The target is a DNA-directed DNA polymerase from Microvirga, possibly a single domain of it.

Target sequence: MKPEDRYVVIDVETAQSYDHIIEIAAVEVIGGAISPRSFVRRVKPRSAMSPFCYAVHRISLAAVKDEPYFENVVHDLIDYVGDDTIVAHNYAYEYNTLKREFERAARPTYPRERFFCTMALAKRSGLPGKLRQACSQAGISIAHLRAEHDALNDALLAAHLFLKLGLTENKS

Starting minibinder: SAAEDVAQMKSFIAKNDDPNAPEPAPAASSYAAKDVFADEDDDDELDLDDDAFPERFRRRLREHPPRLTRELRERLRDAIRRFQ

Structure prediction before any mutation:
């Protein structure tokens, strides 16, 4: 991982497991720092809400009834992501969710090779795989995170974990 | 379906709720969507392109349930009440 490169950290909340985005956040990491320019969107899903997913994020269908559908957001997401590496915690969740949403929106999907996984990074660094546990053991503060945007909070945590562990691996 | 999810959530709480269990240590929350149902030792994360994934996911939850904290239990109960 090269510190000069641009990385885009993505997190999603979904209405179904691995499908139907309801909130997406992307955070830019460039020059070894988290950029103040972030991407956050809520999305009206075309599916029912899974009670499991609701239990996790507590975003109801009513809360997103006036939000755009994913096909109305995807262009802005593509512009923000560009051609850079996509960073995600347990990347398979974002990879499969984005693949299904992009296919429904008739857009080319991101290949698996675009993704870098902070869960795998945490595990090979001797940390727990779960995001907030890994961050806590790595000394990354979570006390100031805002509850209103769960996807942005988790993207910021993954970005901090990536900065602390991923970019510094190359210094030894 | 929602009804199947609610039935599974009720079963999950019944099998894993121990009112005498000590509270977990104050560590990072296990409430991130993908962390609640991920197994830390699970090698299956690379096989998520499988069309049978929803049933595979439900089976994993039955066989390797996550530890119930008080907050996760309350969230599951709230979801059950909402979707009944």
């Amino acid at each position: 991982m090269k510190p000069e490169d641009r990385y885009v950290v993505i997190d999603v909340e979904t209405a179904q497991s691995y499908d139907h985005i309801i909130e997406i956040a992307a955070v830019e990491v460039i020059g070894g720092a988290i950029s103040p320019r972030s991407f956050v969107r809520r999305v009206k899903p075309r599916s029912a809400m899974s009670p499991f997913c609701y239990a996790v994020h507590r975003i109801s269908l009513a809360a997103v009834k006036d939000e755009p559908y994913f096909e109305n957001v995807v262009h802005d997401l593509i512009d923000y992501v560009g051609d850079d590496t996509i960073v995600a915690h347990n990347y398979a969740y974002e990879y499969n969710t984005l693949k299904r949403e992009f296919e429904r929106a008739a857009r080319p999907t991101y290949p698996r090779e675009r993704f870098f996984c902070t869960m795998a990074l945490a595990k090979r660094s001797g940390l727990p795989g779960k995001l907030r546990q890994a961050c806590s053991q790595a000394g990354i503060s979570i006390a100031h995170l805002r509850a209103e945007h769960d996807a942005l909070n988790d993207a910021l945590l993954a970005a901090h974990l990536f900065l602390k562990l991923g970019l510094t691996e190359n210094k030894s | 379906s929602a009804a199947e999810d609610v039935a599974q959530m009720k079963s999950f709480i019944a099998k894993n709720d121990d009112p005498n269990a000590p509270e977990p240590a104050p560590a990072a929350s296990s409430y991130a969507a993908k962390d609640v149902f991920a197994d830390e030792d699970d090698d299956d994360e690379l096989d998520l392109d499988d069309d049978a994934f929803p049933e595979r996911f439900r089976r994993r939850l039955r066989e390797h349930p996550p530890r119930l904290t008080r907050e996760l239990r309350e969230r599951l109960r709230d979801a059950i009440r909402r979707f009944q």

Every structure here is a computed model of the complex, and every outcome is a prediction rather than a measurement.

Q: What does Asp50Pro, in a binder loop, do to the starting design?

A: The modelled interface improves, and this variant becomes the current lead. Aspartate has no consistent partner, whereas proline rests against target Arg100 and hydrogen-bonds to it through the binder's backbone. Proline's ring restricts backbone motion, which may hold the loop in a suitable shape.

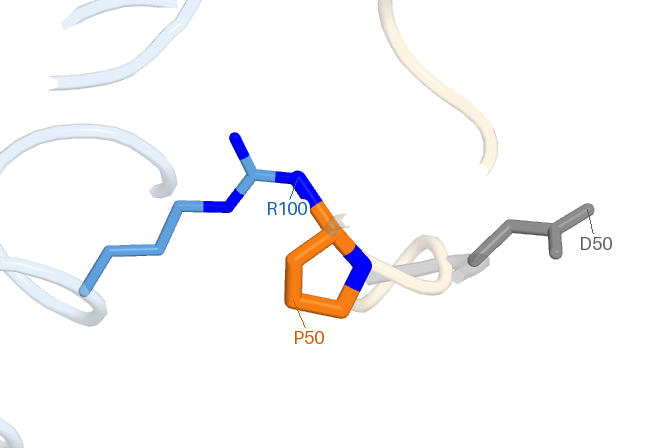
Asp50Pro beside target Arg100, with the old binder laid onto the new pose (old side chain gray, new orange, target residues blue). In every panel, a dashed line is a polar contact in that particular model; some don't hold up in repeat predictions, and the text doesn't count them.

Q: How does Phe53Met fare in the binder's third helix?

A: The modelled interface holds about level, so the lead stays. Phenylalanine touches target Tyr18, Asn96 and Arg100, and methionine keeps only Tyr18. Gains elsewhere, including binder Ala32 and Asp35 reaching target Arg132, may offset the loss.

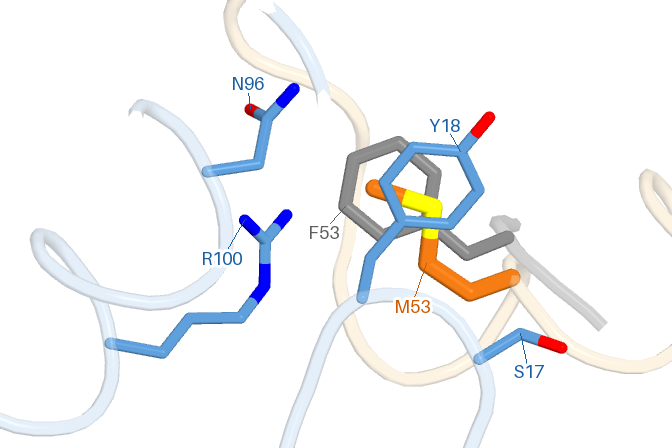
Phe53Met with target Ser17, Tyr18, Asn96 and Arg100.

Q: What about Ala79Tyr, in the fourth helix?

A: This swap makes the modelled interface deteriorate and is dropped. Alanine sits against target Ala55, while tyrosine reaches target Tyr54 and Ser60 instead. The binder shifts, and its Asp5 leaves target Pro51 and Phe52, suggesting that the ring is too bulky for the original fit.

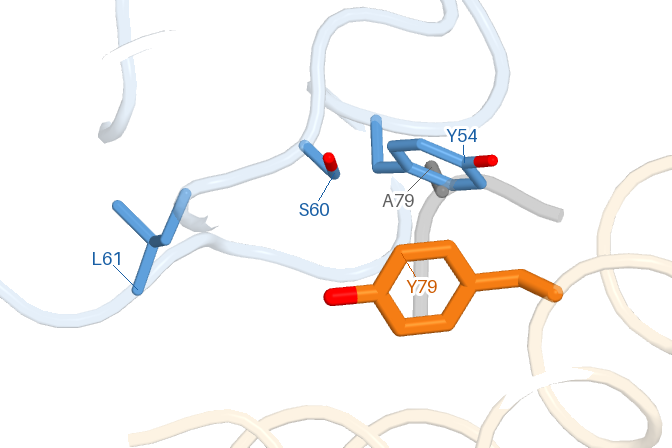
Ala79Tyr with target Tyr54, Ser60 and Leu61, the old binder overlaid on the new pose.

Q: Glu74Asp shortens an acid in the same helix. What follows?

A: The modelled interface is essentially unchanged, and Glu74 stays. Either acid only grazes target Arg58, so the length probably matters little.

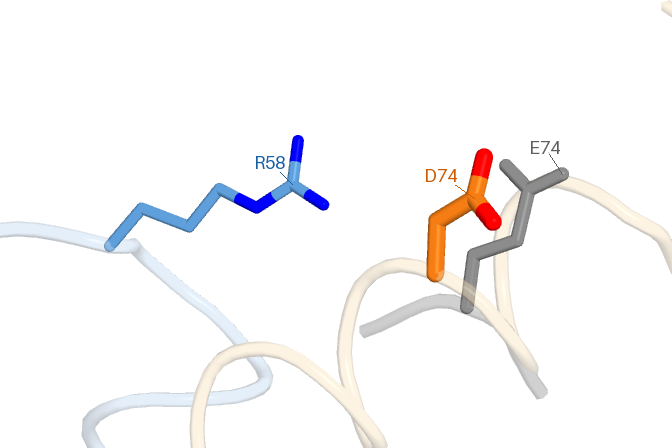
Glu74Asp near target Arg58.

Q: How does the first helix respond to Met9Arg?

A: The modelled interface deteriorates sharply. Methionine lies against target Pro51 and Phe52, but with arginine the binder cannot be placed reliably. A charged group probably suits those nonpolar rings poorly. The lead keeps Met9.

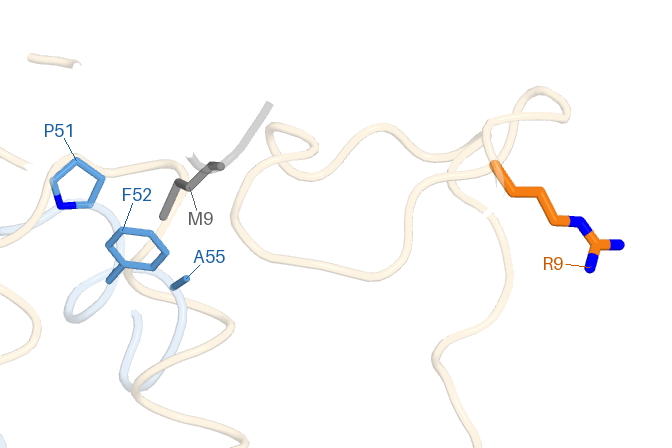
Met9Arg laid onto the earlier pose, with target Pro51, Phe52 and Ala55.

Q: And Arg75Ile, back in the fourth helix?

A: The modelled interface deteriorates, so Arg75 stays. Although close to the like charge of target Arg58, the arginine hydrogen-bonds to the target backbone at Ala55 and Val56. Isoleucine merely touches Ala55. Those bonds seem to be worth more than any relief from repulsion.

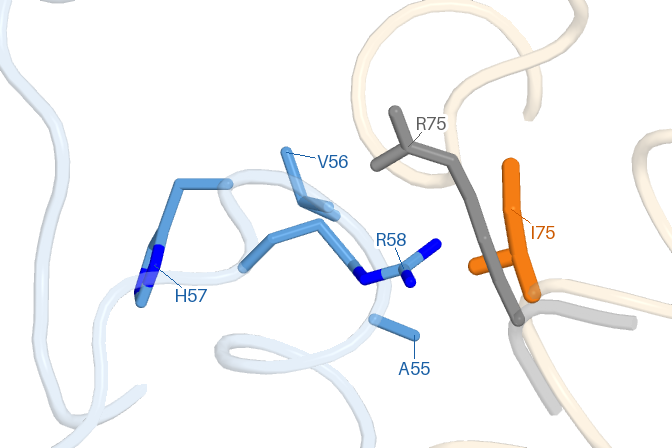
Arg75Ile with target Ala55, Val56, His57 and Arg58.

Q: What comes of Asp5Gly, in the first helix?

A: This round brings a large deterioration in the modelled interface, and the swap is discarded. Aspartate leans on target Pro51 and Phe52, while the glycine variant has no dependable placement. Losing the side chain may both remove contact surface and loosen the helix.

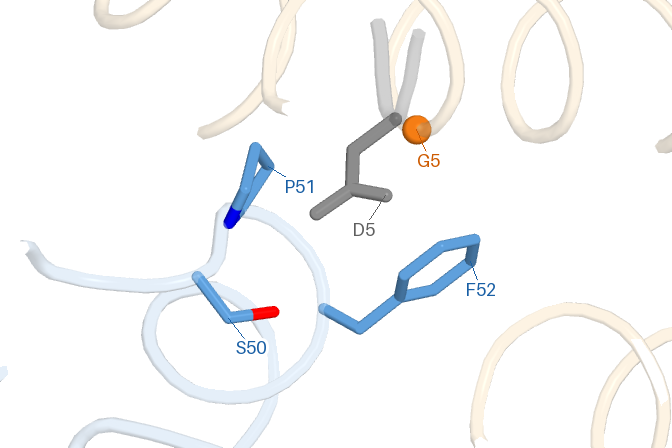
Asp5Gly with target Ser50, Pro51 and Phe52.

Q: Glu45Leu trades a loop acid for a hydrophobic residue. With what result?

A: The modelled interface improves, giving a new lead. Glutamate only brushes target Ala92 and Asn96, whereas Leu45 hydrogen-bonds to Asn96 through its own backbone. Binder Asp42 also gains bonds to the target backbone at Tyr91 and Ala92. The benefit may lie in how the loop settles more than in hydrophobic contact.

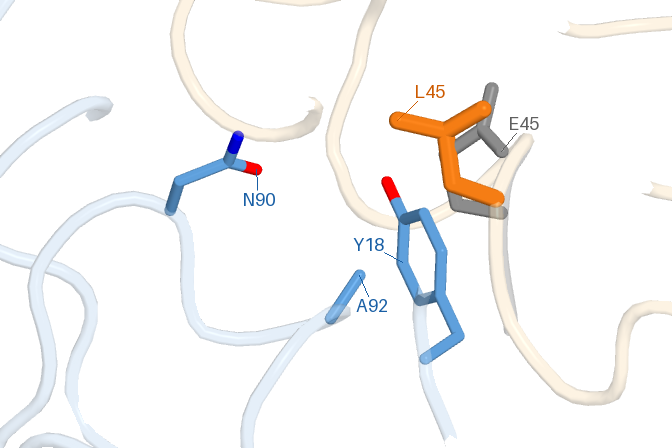
Glu45Leu with target Tyr18, Asn90 and Ala92.

Q: What happens with Pro54Tyr, in the third helix?

A: The modelled interface deteriorates greatly, and Pro54 is retained. Proline has no lasting target contact, and tyrosine just skims target Ser17. Meanwhile binder Asp47 loses its salt bridge to target Lys99, and binder Asp42 its bond to target Ala92. The proline may help position the preceding loop.

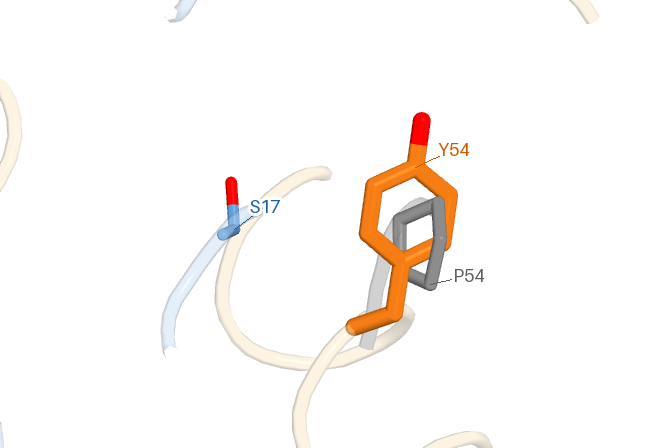
Pro54Tyr near target Ser17.

Q: Where does Phe12Leu, in the first helix, take the design?

A: The modelled interface improves greatly, and the swap joins the current lead. Phenylalanine finds no stable partner, but leucine meets target Phe52, perhaps because the smaller hydrophobic side chain fits more readily beside that ring. Binder Ala38 also reaches target Gly129 and Lys130, and binder Arg75 reaches target Ala147.

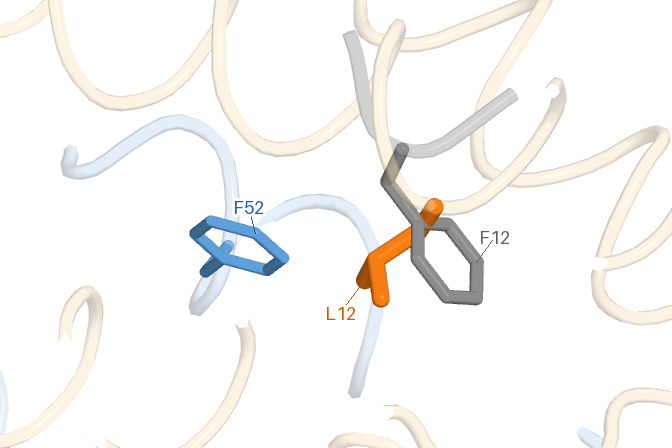
Phe12Leu beside target Phe52.

Q: How does the loop swap Ala32Gln compare with this lead?

A: The modelled interface deteriorates steeply, so Ala32 remains. Alanine nestles against target Val56, while glutamine hydrogen-bonds to target Asp154. Elsewhere, binder Asp5 and Gln8 lose target Phe52. The new bond apparently cannot repay the rearrangement around a longer side chain.

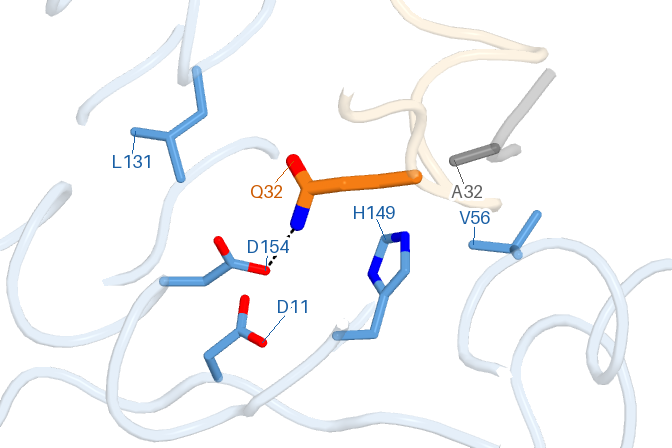
Ala32Gln with target Asp11, Val56, Leu131, His149 and Asp154.

Q: And Glu40Asp, another loop swap?

A: The modelled interface deteriorates severely, and the lead stands. Both residues bond to target Lys123 through their backbone, and aspartate also lies against it. Local contacts do not explain the result, though farther away binder Ala28 and Tyr31 lose their hydrogen bonds to target Lys130 and Ala55, respectively.

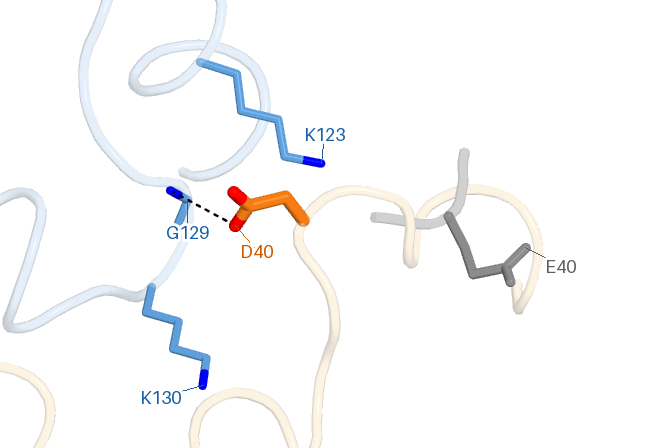
Glu40Asp with target Lys123, Gly129 and Lys130, the old binder overlaid on the new pose.

Q: What does an added loop charge, Leu46Asp, bring?

A: The modelled interface fares about the same, and Leu46 stays. Leucine contacts target Tyr91, Ala92, Tyr95 and Arg112, whereas aspartate scarcely reaches target Asn96 and Arg112. The contacts leave it unclear why this loss costs so little.

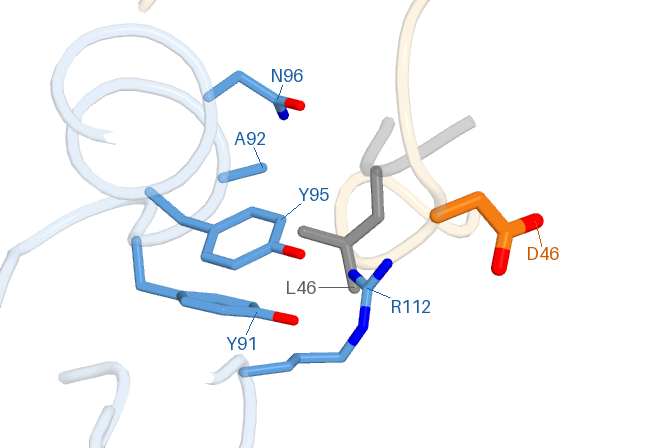
Leu46Asp with target Tyr91, Ala92, Tyr95, Asn96 and Arg112.

Q: This round revisits the third helix. How does Phe53Ile do?

A: A large deterioration of the modelled interface rules it out. In the current lead, phenylalanine touches target Ser17 and Tyr18. Isoleucine touches target Tyr18 and Asn96, and the binder moves. Since methionine is tolerated in an earlier lead, the trouble may be isoleucine's branching near the backbone more than the missing ring.

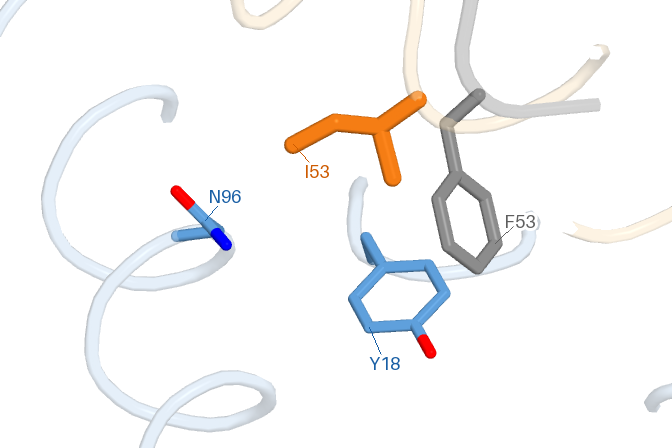
Phe53Ile with target Tyr18 and Asn96, the old binder overlaid on the new pose.

Q: What if a loop acid becomes its amide, as in Asp42Asn?

A: The modelled interface deteriorates sharply, and the swap is set aside. Aspartate fits against target Asn90, Tyr91 and Cys117. Asparagine hydrogen-bonds to Asn90, but binder Asp5 and Gln8 part from target Phe52. With size nearly unchanged, the acid's charge or hydrogen-bonding pattern may be what counts.

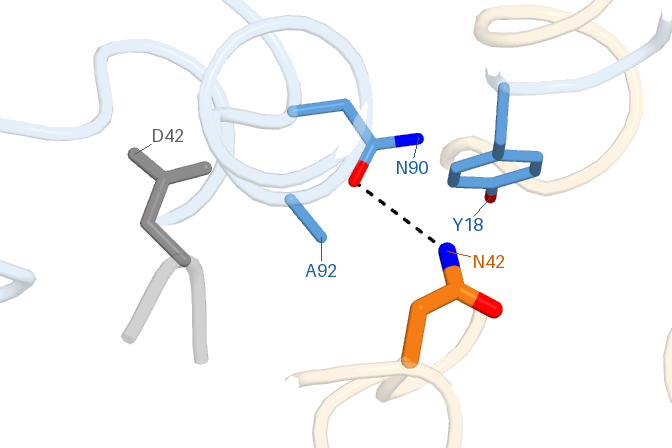
Asp42Asn with target Tyr18, Asn90 and Ala92, the old binder overlaid on the new pose.

Q: And an aromatic ring there, Asp42Phe?

A: Again the modelled interface deteriorates greatly, leaving Asp42 in place. Of aspartate's target partners, phenylalanine keeps only Asn90, and the binder changes position. Neither amide nor ring stands in for the carboxylate, which suggests that it helps set the loop's shape.

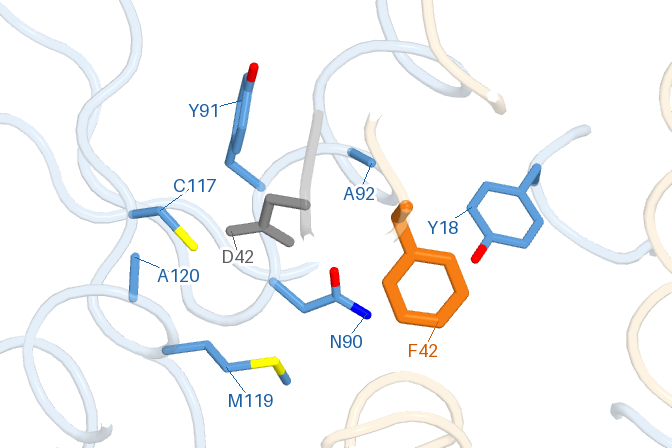
Asp42Phe among target residues including Asn90, Tyr91, Cys117 and Met119.

Q: What is the effect of Ala25Asp, in the loop after the first helix?

A: The modelled interface improves, and this variant takes the lead. Neither residue has a regular target partner, and binder Asp43 even loses a salt bridge to target Arg112, so the contacts do not account for the gain.

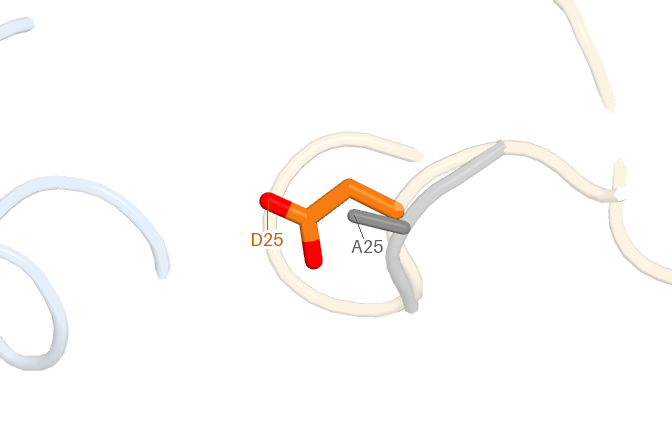
Ala25Asp, with no target residue close enough to draw.

The best design of the series carries Phe12Leu/Ala25Asp/Glu45Leu/Asp50Pro. Its interface is confidently modelled and greatly improved over the start.

Best design: SAAEDVAQMKSLIAKNDDPNAPEPDPAASSYAAKDVFADEDDDDLLDLDPDAFPERFRRRLREHPPRLTRELRERLRDAIRRFQ

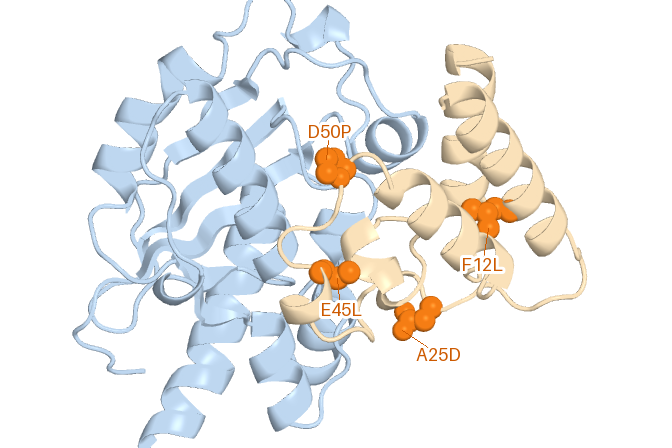
The whole final complex, target pale blue and binder pale orange, with side chains that differ from the start as orange spheres.

What, then, does this target want? At target Pro51 and Phe52, the predictions favor the binder's hydrophobic Met9 and Leu12, supported by Asp5. Around target Ala55 and Val56, they favor small residues at binder positions 32 and 79, and an arginine at 75 to bond with the target backbone. Binder Lys34 forms salt bridges with target Asp11 and Glu94, and binder Phe83 covers target Met49, Pro51 and Tyr54, though no swap tests either.

Along the binder loop facing target Asn90 to Arg100, the predictions favor Asp42, Leu45 and Pro50, flanked by Glu40 and Pro54. Against target Tyr18, binder position 53 accepts phenylalanine or methionine. Binder Asp25 is preferred for no visible reason.

The predictions argue against arginine at binder position 9, glycine at 5, added bulk at 32 or 79, isoleucine at 53 or 75, and aromatic rings at 42 or 54. Even swaps as conservative as Glu40Asp and Asp42Asn carry a large predicted cost.